The surface this antibody covers is one face of a helix near the target's N-terminus, together with the proline-containing loop that follows it and a second loop nearby. The target is a DUF1413 domain-containing protein from Rhodobacterales, and the sequence may represent just one domain of it.

Here is the target: MTSADRIPIEAALEVRPPGEFRLPELLSDWDGRPIGEKVRLGNAFLREVRKGAFAGIRDAGRKAASGHLYCKES

And here is the starting Fv: VH: EVQLVESGGGLVQPGGSLRLSCAASGFTFSSYLMSWVRQAPGKGLEWVSVIYTYGDTIYADSVKGRFTISRHNSKNTLYLQMNSLRAEDTAVYYCARGLHDKSVWGQGTTVTVSS VL: DIVMTQSPSFLSASVGDRVTITCRASQGSNNRLAWYQQKPGKAPKLLIYAVSYLHSGVPSRFSGSGSGTEFTLTISSLQPEDFATYYCQQLDNNLRYTFGQGTKLEIK

The two are predicted to dock like this:
């Protein structure tokens, strides 16, 4: 995961409400990104969450129709 | 108990330098973004700088090129190197962990820039 | 740069009053707006984040609303401990953290 993606993701996680979310919700420019970049970023974020890289953020253990689900703890 | 303790404030002449430290305890320091926020006497809050978990930094325009934020994760310490100080840099400087939901603030250290 | 402007800058009110403080941003923040309370000699304390989410331990008399560029903090029935200075704060699209100039709430 590059610094250009990590920084806005870290900031978005800090300021979002608790509860379930998907990665596209963290990046306002998601829809404009190439599909290959979306796939690579999705895989990288999942690995980082599973390593505990983001305090209070966990793998929700399932997918929605539009991607993998995560949870911000209260 | 999560704690942040700032130090290194004091009286300095214009054009001088100071280094602020923020000692952190009670949490996994390397897992949180850290920031400095300042408040001039009788004035509002002003964000100064942020350092992210992998070391990337962003600065307010008022301090860019003069101030450097850094962290030493194994020492649980955040730093602010302040160079080319000006009278308008006079403020209480707060160390802060995180942002909104998980934020914790120190009690501040006072920097006075005066002849 | 984003400018955050609070209204009013000073407010005098009595215990039991309903108080409303407004924050206007020069550009929207995708609902990344928070409210802080600060008492003299103390660090700021988070009240509300994400426009309307009450931080843990904050009394329910505090509420937030708004969207886009205009946001409101409301205290439904003012208590003696609520006399303080209030700041809005936004995380903008350039990842800058901008505070409003503050609103000082004083006892009438």
């Amino acid at each position: 995961m590059t610094s250009a993606d990590r920084i806005p993701i870290e900031a978005a996680l800090e300021v979002r409400p608790p509860g379930e979310f998907r990665l596209p919700e963290l990046l306002s420019d998601w829809d404009g990104r190439p599909i290959g970049e979306k796939v690579r970023l999705g895989n990288a974020f999942l690995r980082e969450v599973r390593k505990g890289a983001f305090a209070g953020i966990r793998d929700a253990g399932r997918k929605a129709a539009s991607g993998h689900l995560y949870c911000k703890e209260s | 108990e999560v704690q942040l303790v700032e130090s290194g404030g004091g009286l300095v002449q214009p054009g001088g330098s100071l280094r602020l430290s923020c000692a952190a305890s009670g949490f996994t320091f390397s897992s949180y973004l850290m920031s400095w926020v300042r408040q001039a006497p009788g004035k509002g809050l002003e964000w100064v700088s942020v350092i992210y978990t992998y070391g990337d930094t962003i600065y307010a325009d008022s301090v860019k090129g003069r101030f450097t934020i850094s962290r030493h994760n194994s020492k649980n310490t955040l730093y602010l190197q302040m160079n080319s100080l000006r009278a308008e840099d006079t403020a209480v400087y707060y160390c802060a962990r995180g942002l909104h939901d998980k934020s914790v603030w120190g009690q501040g250290t006072t920097v006075t820039v005066s002849s | 740069d984003i400018v955050m402007t609070q209204s009013p800058s000073f407010l005098s009110a009595s215990v039991g009053d309903r108080v409303t403080i407004t924050c206007r941003a020069s550009q929207g923040s995708n609902n990344r707006l928070a409210w802080y309370q600060q008492k003299p000699g103390k660090a700021p304390k988070l009240l509300i984040y994400a426009v309307s989410y009450l931080h843990s331990g904050v009394p329910s008399r505090f509420s937030g609303s708004g969207s886009g560029t205009e946001f409101t903090l409301t205290i439904s029935s003012l208590q003696p401990e609520d006399f303080a200075t209030y700041y809005c704060q936004q995380l903008d699209n350039n990842l800058r953290y901008t505070f409003g100039q503050g609103t000082k709430l004083e006892i009438k």

Numbering runs sequentially along each chain. Antibody residues are marked heavy or light, and unmarked residues belong to the target. The structures are computed, so every effect on binding is a prediction rather than a measurement.

At the start, heavy CDR-H2 lies against S3, R6, I7, E10 and A11 on the helix. CDR-H1 reaches E14 and A55, and CDR-H3 meets E14 and V15. The light chain covers the nonpolar stretch from I7 to V15, along with P17 and P18. Each trial modifies the best design so far, which we call the parent.

We begin with heavy Y52H and light L91I, and predicted affinity decreases sharply. Heavy Y52, in CDR-H2, spans I7, E10 and A11. Histidine adds a hydrogen bond to E10 but loses A11, and the backbone of heavy T53 stops bonding to E10. In CDR-L3, the isoleucine keeps V15 but also leaves A11. The new bond apparently cannot make up for the disturbed fit.

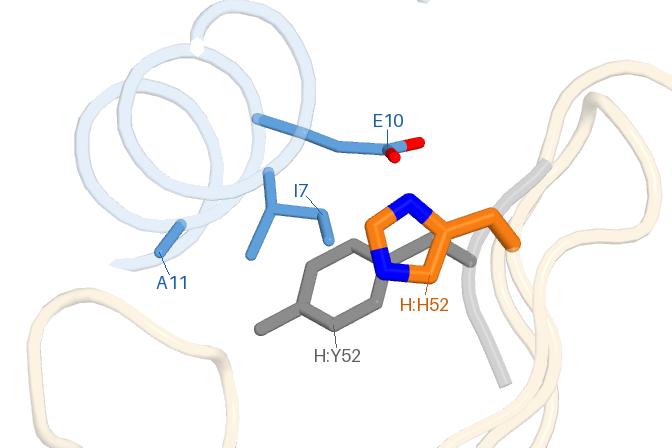
Heavy Y52H beside I7, E10 and A11, with the old side chain gray, the new one orange and target residues blue. Only one of the repeated predictions is pictured each time, with dashes for its possible hydrogen bonds; the description keeps to bonds found in a majority of the models.

The next trial combines heavy L33H and heavy D56L, and underperforms in silico by a wide margin. Heavy L33, in CDR-H1, rests against E14, which histidine only grazes. In CDR-H2, leucine keeps the contact with I7 but cannot supply the aspartate's hydrogen bond to S3. Heavy Y52 also slips off I7 and A11.

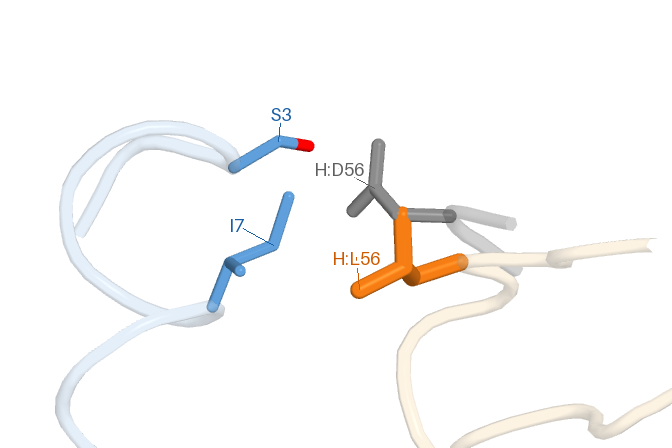
Heavy D56L with target residues S3 and I7.

With heavy D56F and light L95I, predicted affinity again decreases steeply. Phenylalanine touches I7 but gives up the bond to S3. In CDR-L3, isoleucine adds A11 to the leucine's contacts with I7 and P8, while heavy Y52 loses A11 and heavy T53 loses its backbone bond to E10. Polar anchors may matter more here than extra nonpolar contact.

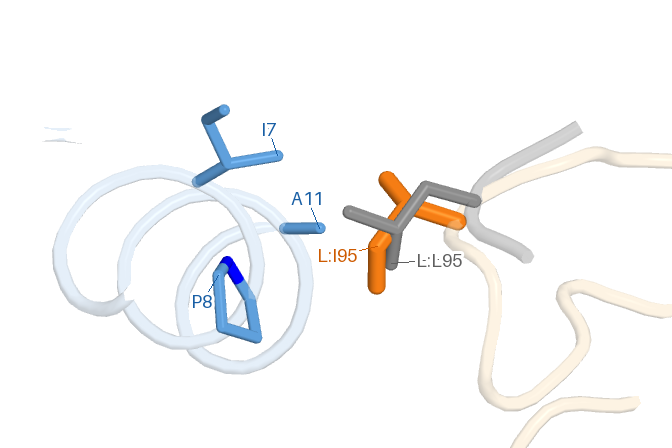
Light L95I against I7, P8 and A11.

Heavy Y52M with light A50F underperforms in silico. The flexible methionine retains only E10 from the tyrosine's footprint, and the heavy T53 backbone bond goes again. In CDR-L2, phenylalanine reaches R16 as well as P17, but light L91 leaves V15. Contact gained on the loop seems a poor exchange for contact lost on the helix.

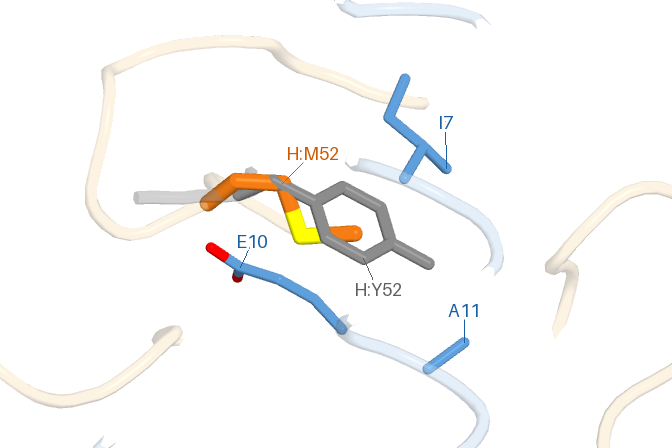
Heavy Y52M next to I7, E10 and A11.

Now take heavy Y54E and heavy L99F: predicted affinity increases. In CDR-H2, the tyrosine simply leans on R6, whereas glutamate also forms a salt bridge with it. In CDR-H3, phenylalanine loses V15 but keeps the backbone bond to E14, and neighboring heavy H100 now bonds to E14 through its own backbone. Either polar gain could contribute. Both changes enter the parent.

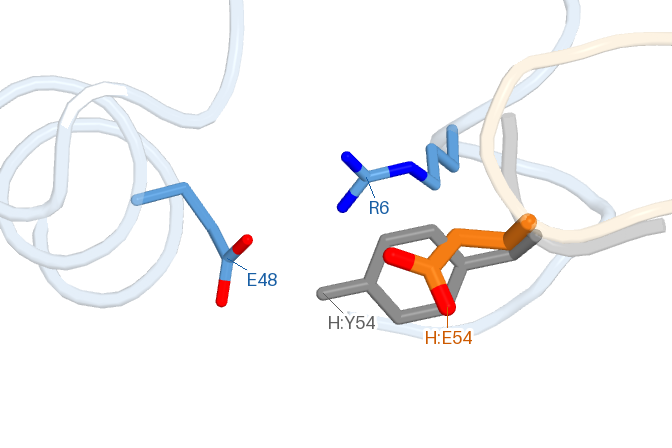
Heavy Y54E with R6 and E48 of the target.

Heavy Y52L and light Y49L bring a large decrease in predicted affinity. The heavy-chain leucine touches R6 in place of I7, E10 and A11, and heavy T53 loses its hydrogen bonding to E10. Light Y49, a framework residue, lies against P17 and P18, while its replacement hardly reaches that loop. Aromatic rings stack well on proline, which leucine probably cannot imitate.

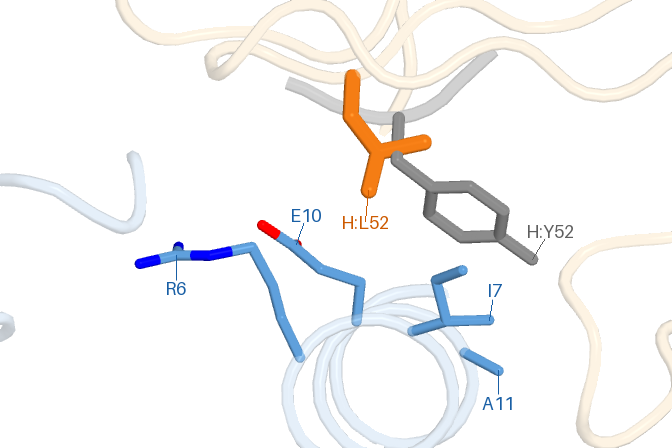
Heavy Y52L among R6, I7, E10 and A11.

Within CDR-H3, heavy G98D plus heavy K102F underperforms badly in silico. In the parent, the glycine only skims E14, and the lysine skims E73 and S74. The variant has no reliable modeled pose, so we cannot read new contacts. Adding an acid near E14 while removing a positive charge near E73 could be unfavorable, and the loop may need glycine's flexibility.

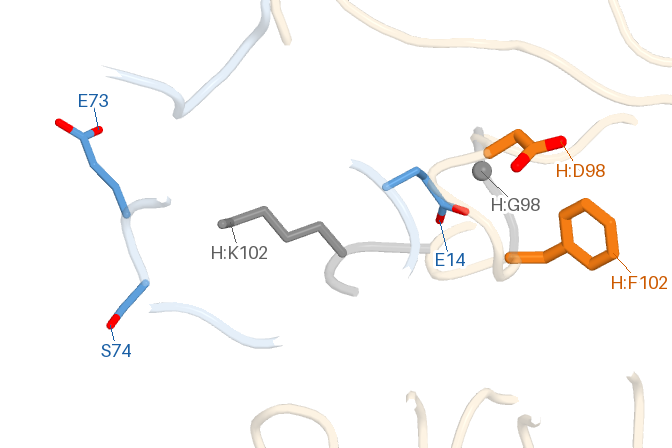
Heavy G98D and K102F overlaid on the parent's pose, with E14, E73 and S74.

For heavy D56R and light A50D, the decrease in predicted affinity is large. Arginine replaces the short hydrogen-bond acceptor facing S3 with a long positive side chain, and aspartate puts a charge near nonpolar V15 and P17. Both are plausible mismatches, but the variant's placement is too uncertain to tell.

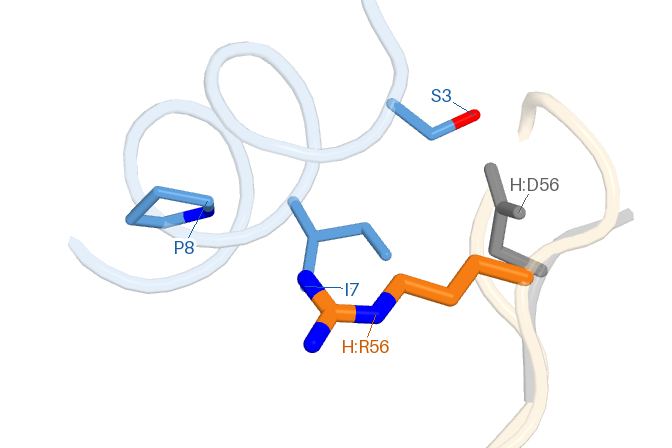
Heavy D56R overlaid on the parent's pose, near S3, I7 and P8.

Heavy L33K together with light Y49D underperforms severely in silico. Lysine might seem a natural partner for E14, which the leucine touches, but the other change strips the ring from P17 and P18. No dependable pose emerges, so we cannot say whether a salt bridge forms.

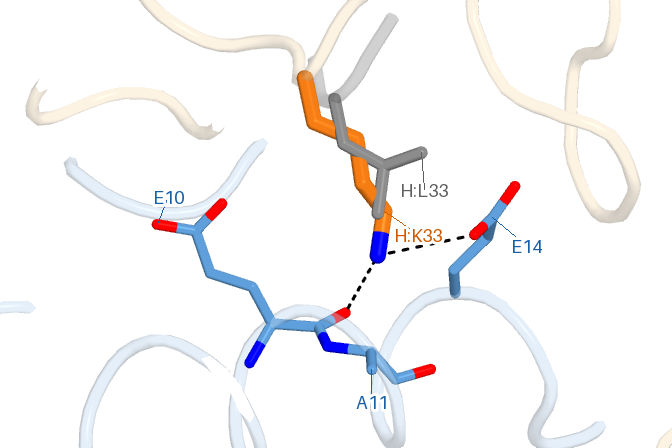
Heavy L33K in the vicinity of E10, A11 and E14.

In CDR-H1, heavy Y32V and heavy L33F decrease predicted affinity. The tyrosine rests on A55, and the shorter valine scarcely reaches it. Phenylalanine preserves the contact with E14, but heavy Y52 loses A11, perhaps because the added bulk shifts the packing.

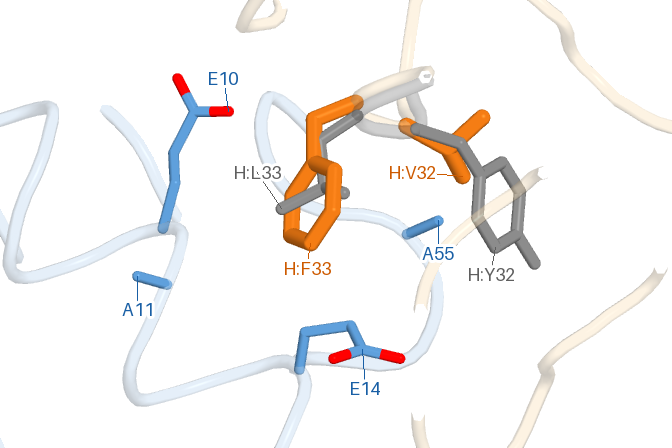
Heavy Y32V and L33F with E10, A11, E14 and A55.

Turning to light A50P and light L95R, we find that predicted affinity decreases greatly. Proline constrains the backbone where alanine just brushes V15 and P17. Arginine brings a charge to where leucine meets I7 and P8, which offer it no complementary charge. Without a trustworthy pose, these explanations remain guesses.

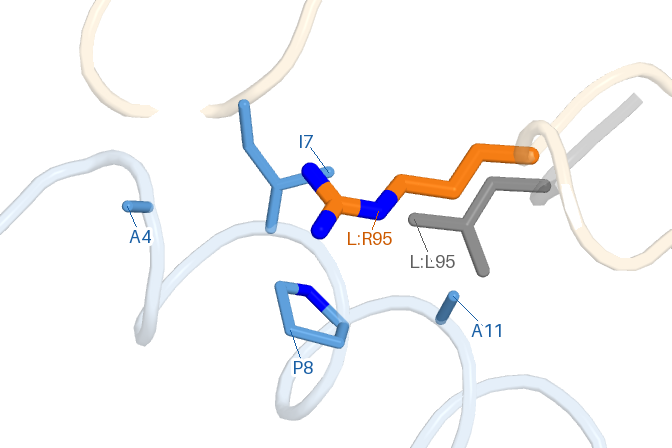
Light L95R near A4, I7, P8 and A11.

The pairing of heavy L33Q and heavy D101Y outperforms the parent in silico. Glutamine, like leucine, lies against E14. In CDR-H3, heavy D101 forms a salt bridge with K72. Tyrosine gives that up but spreads across E14, A55, G56 and K72, while its backbone hydrogen-bonds to E14. This broader footprint is a likely explanation, although glutamine's share is unknown. We carry both forward.

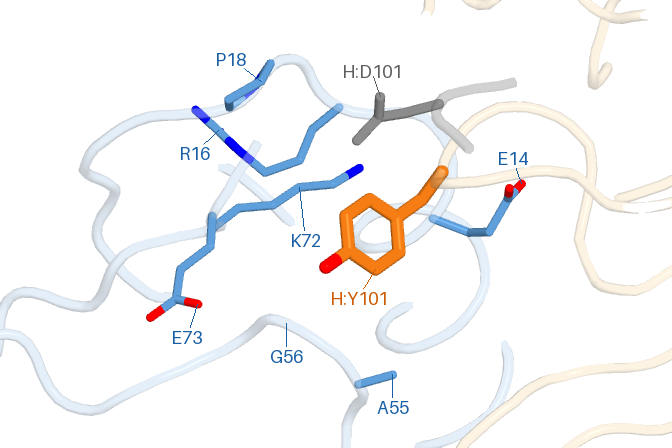
Heavy D101Y with target residues including E14, A55, G56 and K72.

Heavy S31P comes with heavy F99L, which restores the original leucine, and predicted affinity increases. In CDR-H1, proline keeps the serine's contact and backbone bond with A55 and adds F54, possibly stiffening the loop too. Leucine preserves the backbone bond to E14. Heavy Q33 now bonds to the backbone of E10, and heavy Y101 reaches E73. The heavy E54 salt bridge to R6 disappears, so it seems dispensable. This variant becomes the parent.

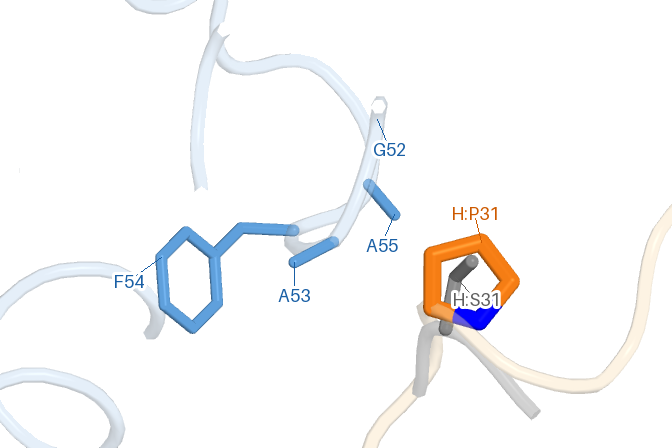
Heavy S31P alongside G52, A53, F54 and A55.

Heavy Q33L and heavy Y101D return both positions to their starting residues, and the result underperforms heavily in silico. Leucine keeps E14 but loses E10. Aspartate regains the K72 salt bridge at the cost of the tyrosine's broad packing and its bonds to E14 and E73. Heavy H100 also releases E14. Even with the R6 salt bridge back, charge pairing appears unable to replace that network.

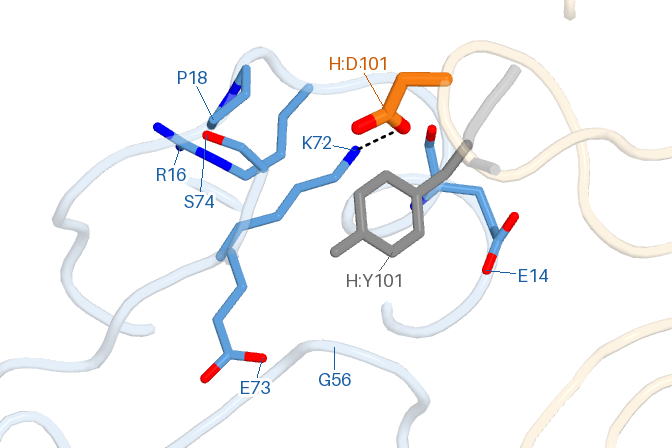
Heavy Y101D with target residues including E14, G56, K72 and E73.

When heavy Y52Q is joined by light L91R, predicted affinity decreases dramatically. Both parent residues touch A11, with the tyrosine extending to I7 and E10 and the leucine to V15. The variant cannot be placed with confidence, but a polar amide and a charged arginine probably suit this largely nonpolar patch poorly.

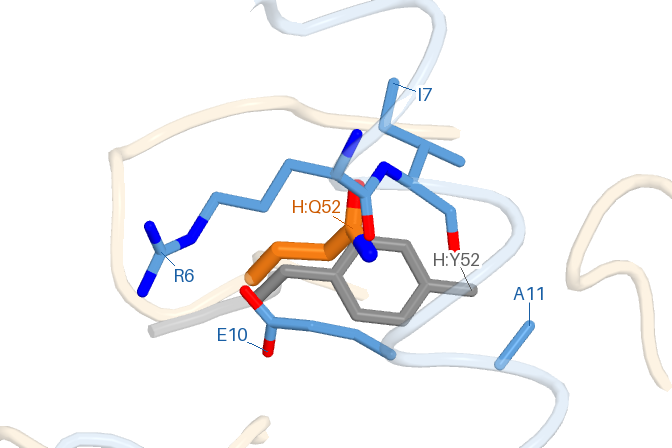
Heavy Y52Q overlaid on the parent's pose, with R6, I7, E10 and A11.

Heavy Y52F and light L95Q leave predicted affinity essentially unchanged. Phenylalanine covers I7, E10 and A11 just as tyrosine does, suggesting that the six-membered ring matters more than the hydroxyl. Glutamine loses P8 but holds I7 and A11, so some polarity seems tolerable at light 95. We keep the parent.

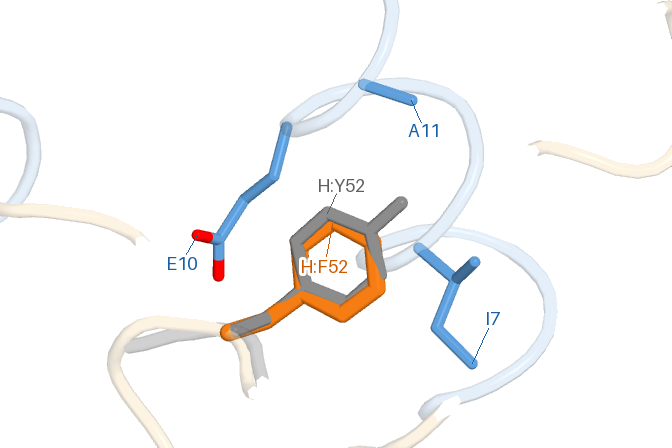
Heavy Y52F facing I7, E10 and A11.

With heavy T53S and heavy I58F, both in CDR-H2, the design underperforms in silico. Serine retains the hydrogen bonds to R6 and E10 but, lacking threonine's methyl group, no longer packs against E10. Phenylalanine meets I7, which isoleucine hardly touched, yet heavy P31 loses its backbone bond to A55. The fit may have shifted, and the parent stays.

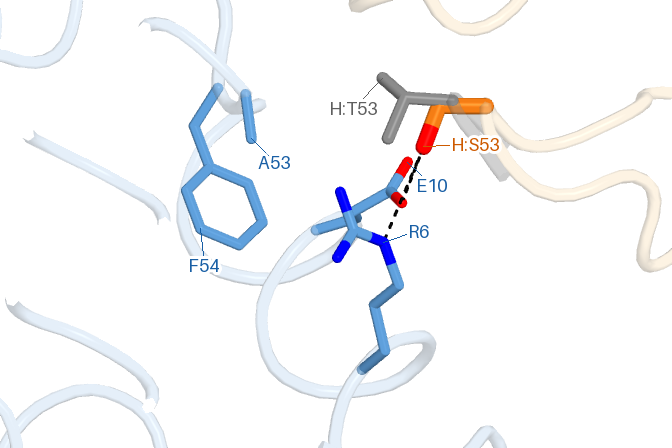
Heavy T53S with R6, E10, A53 and F54.

The best design overall therefore carries heavy S31P, L33Q, Y54E and D101Y, with the light chain unchanged. It far outperforms the start in silico, and its interface is modeled with confidence.

Its sequence is: VH: EVQLVESGGGLVQPGGSLRLSCAASGFTFSPYQMSWVRQAPGKGLEWVSVIYTEGDTIYADSVKGRFTISRHNSKNTLYLQMNSLRAEDTAVYYCARGLHYKSVWGQGTTVTVSS VL: DIVMTQSPSFLSASVGDRVTITCRASQGSNNRLAWYQQKPGKAPKLLIYAVSYLHSGVPSRFSGSGSGTEFTLTISSLQPEDFATYYCQQLDNNLRYTFGQGTKLEIK

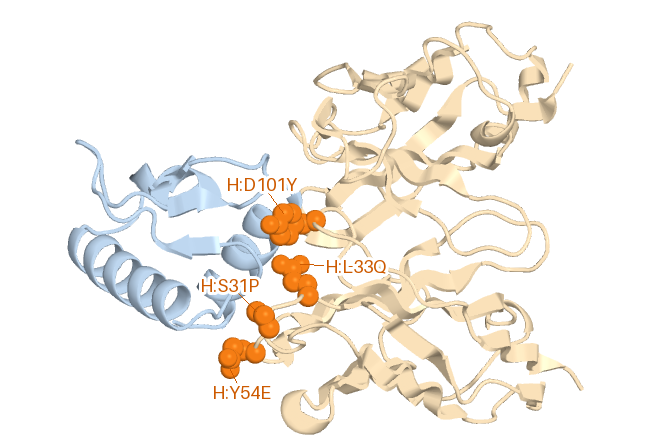
The final complex, with the target pale blue, the binder pale orange and side chains that differ from the start as orange spheres.

So what does this target want? Because the changes came in pairs, preferences at single positions are inferences. On the helix, the predictions favor tyrosine or phenylalanine at heavy 52 over I7, E10 and A11, threonine at heavy 53 bonding to R6 and E10, and aspartate at heavy 56 facing S3. Glutamate at heavy 54 is compatible with R6, although it sits close to the like-charged E48.

Around E14, they favor backbone hydrogen bonds from heavy 99 through 101, with tyrosine at heavy 101 reaching toward G56, K72 and E73, and glutamine at heavy 33 spanning E10 and E14. Heavy P31 and Y32 cover the loop at F54 and A55. On the light chain, they favor keeping leucine at 91, leucine or glutamine at 95, and tyrosines at 49 and 53 flanking a small alanine at 50 against the prolines.

The predictions argue against removing those aromatic rings, placing charges on the nonpolar patches, or disturbing the bonds to S3 and E10. They favor close packing backed by hydrogen bonds over salt bridges gained at its expense.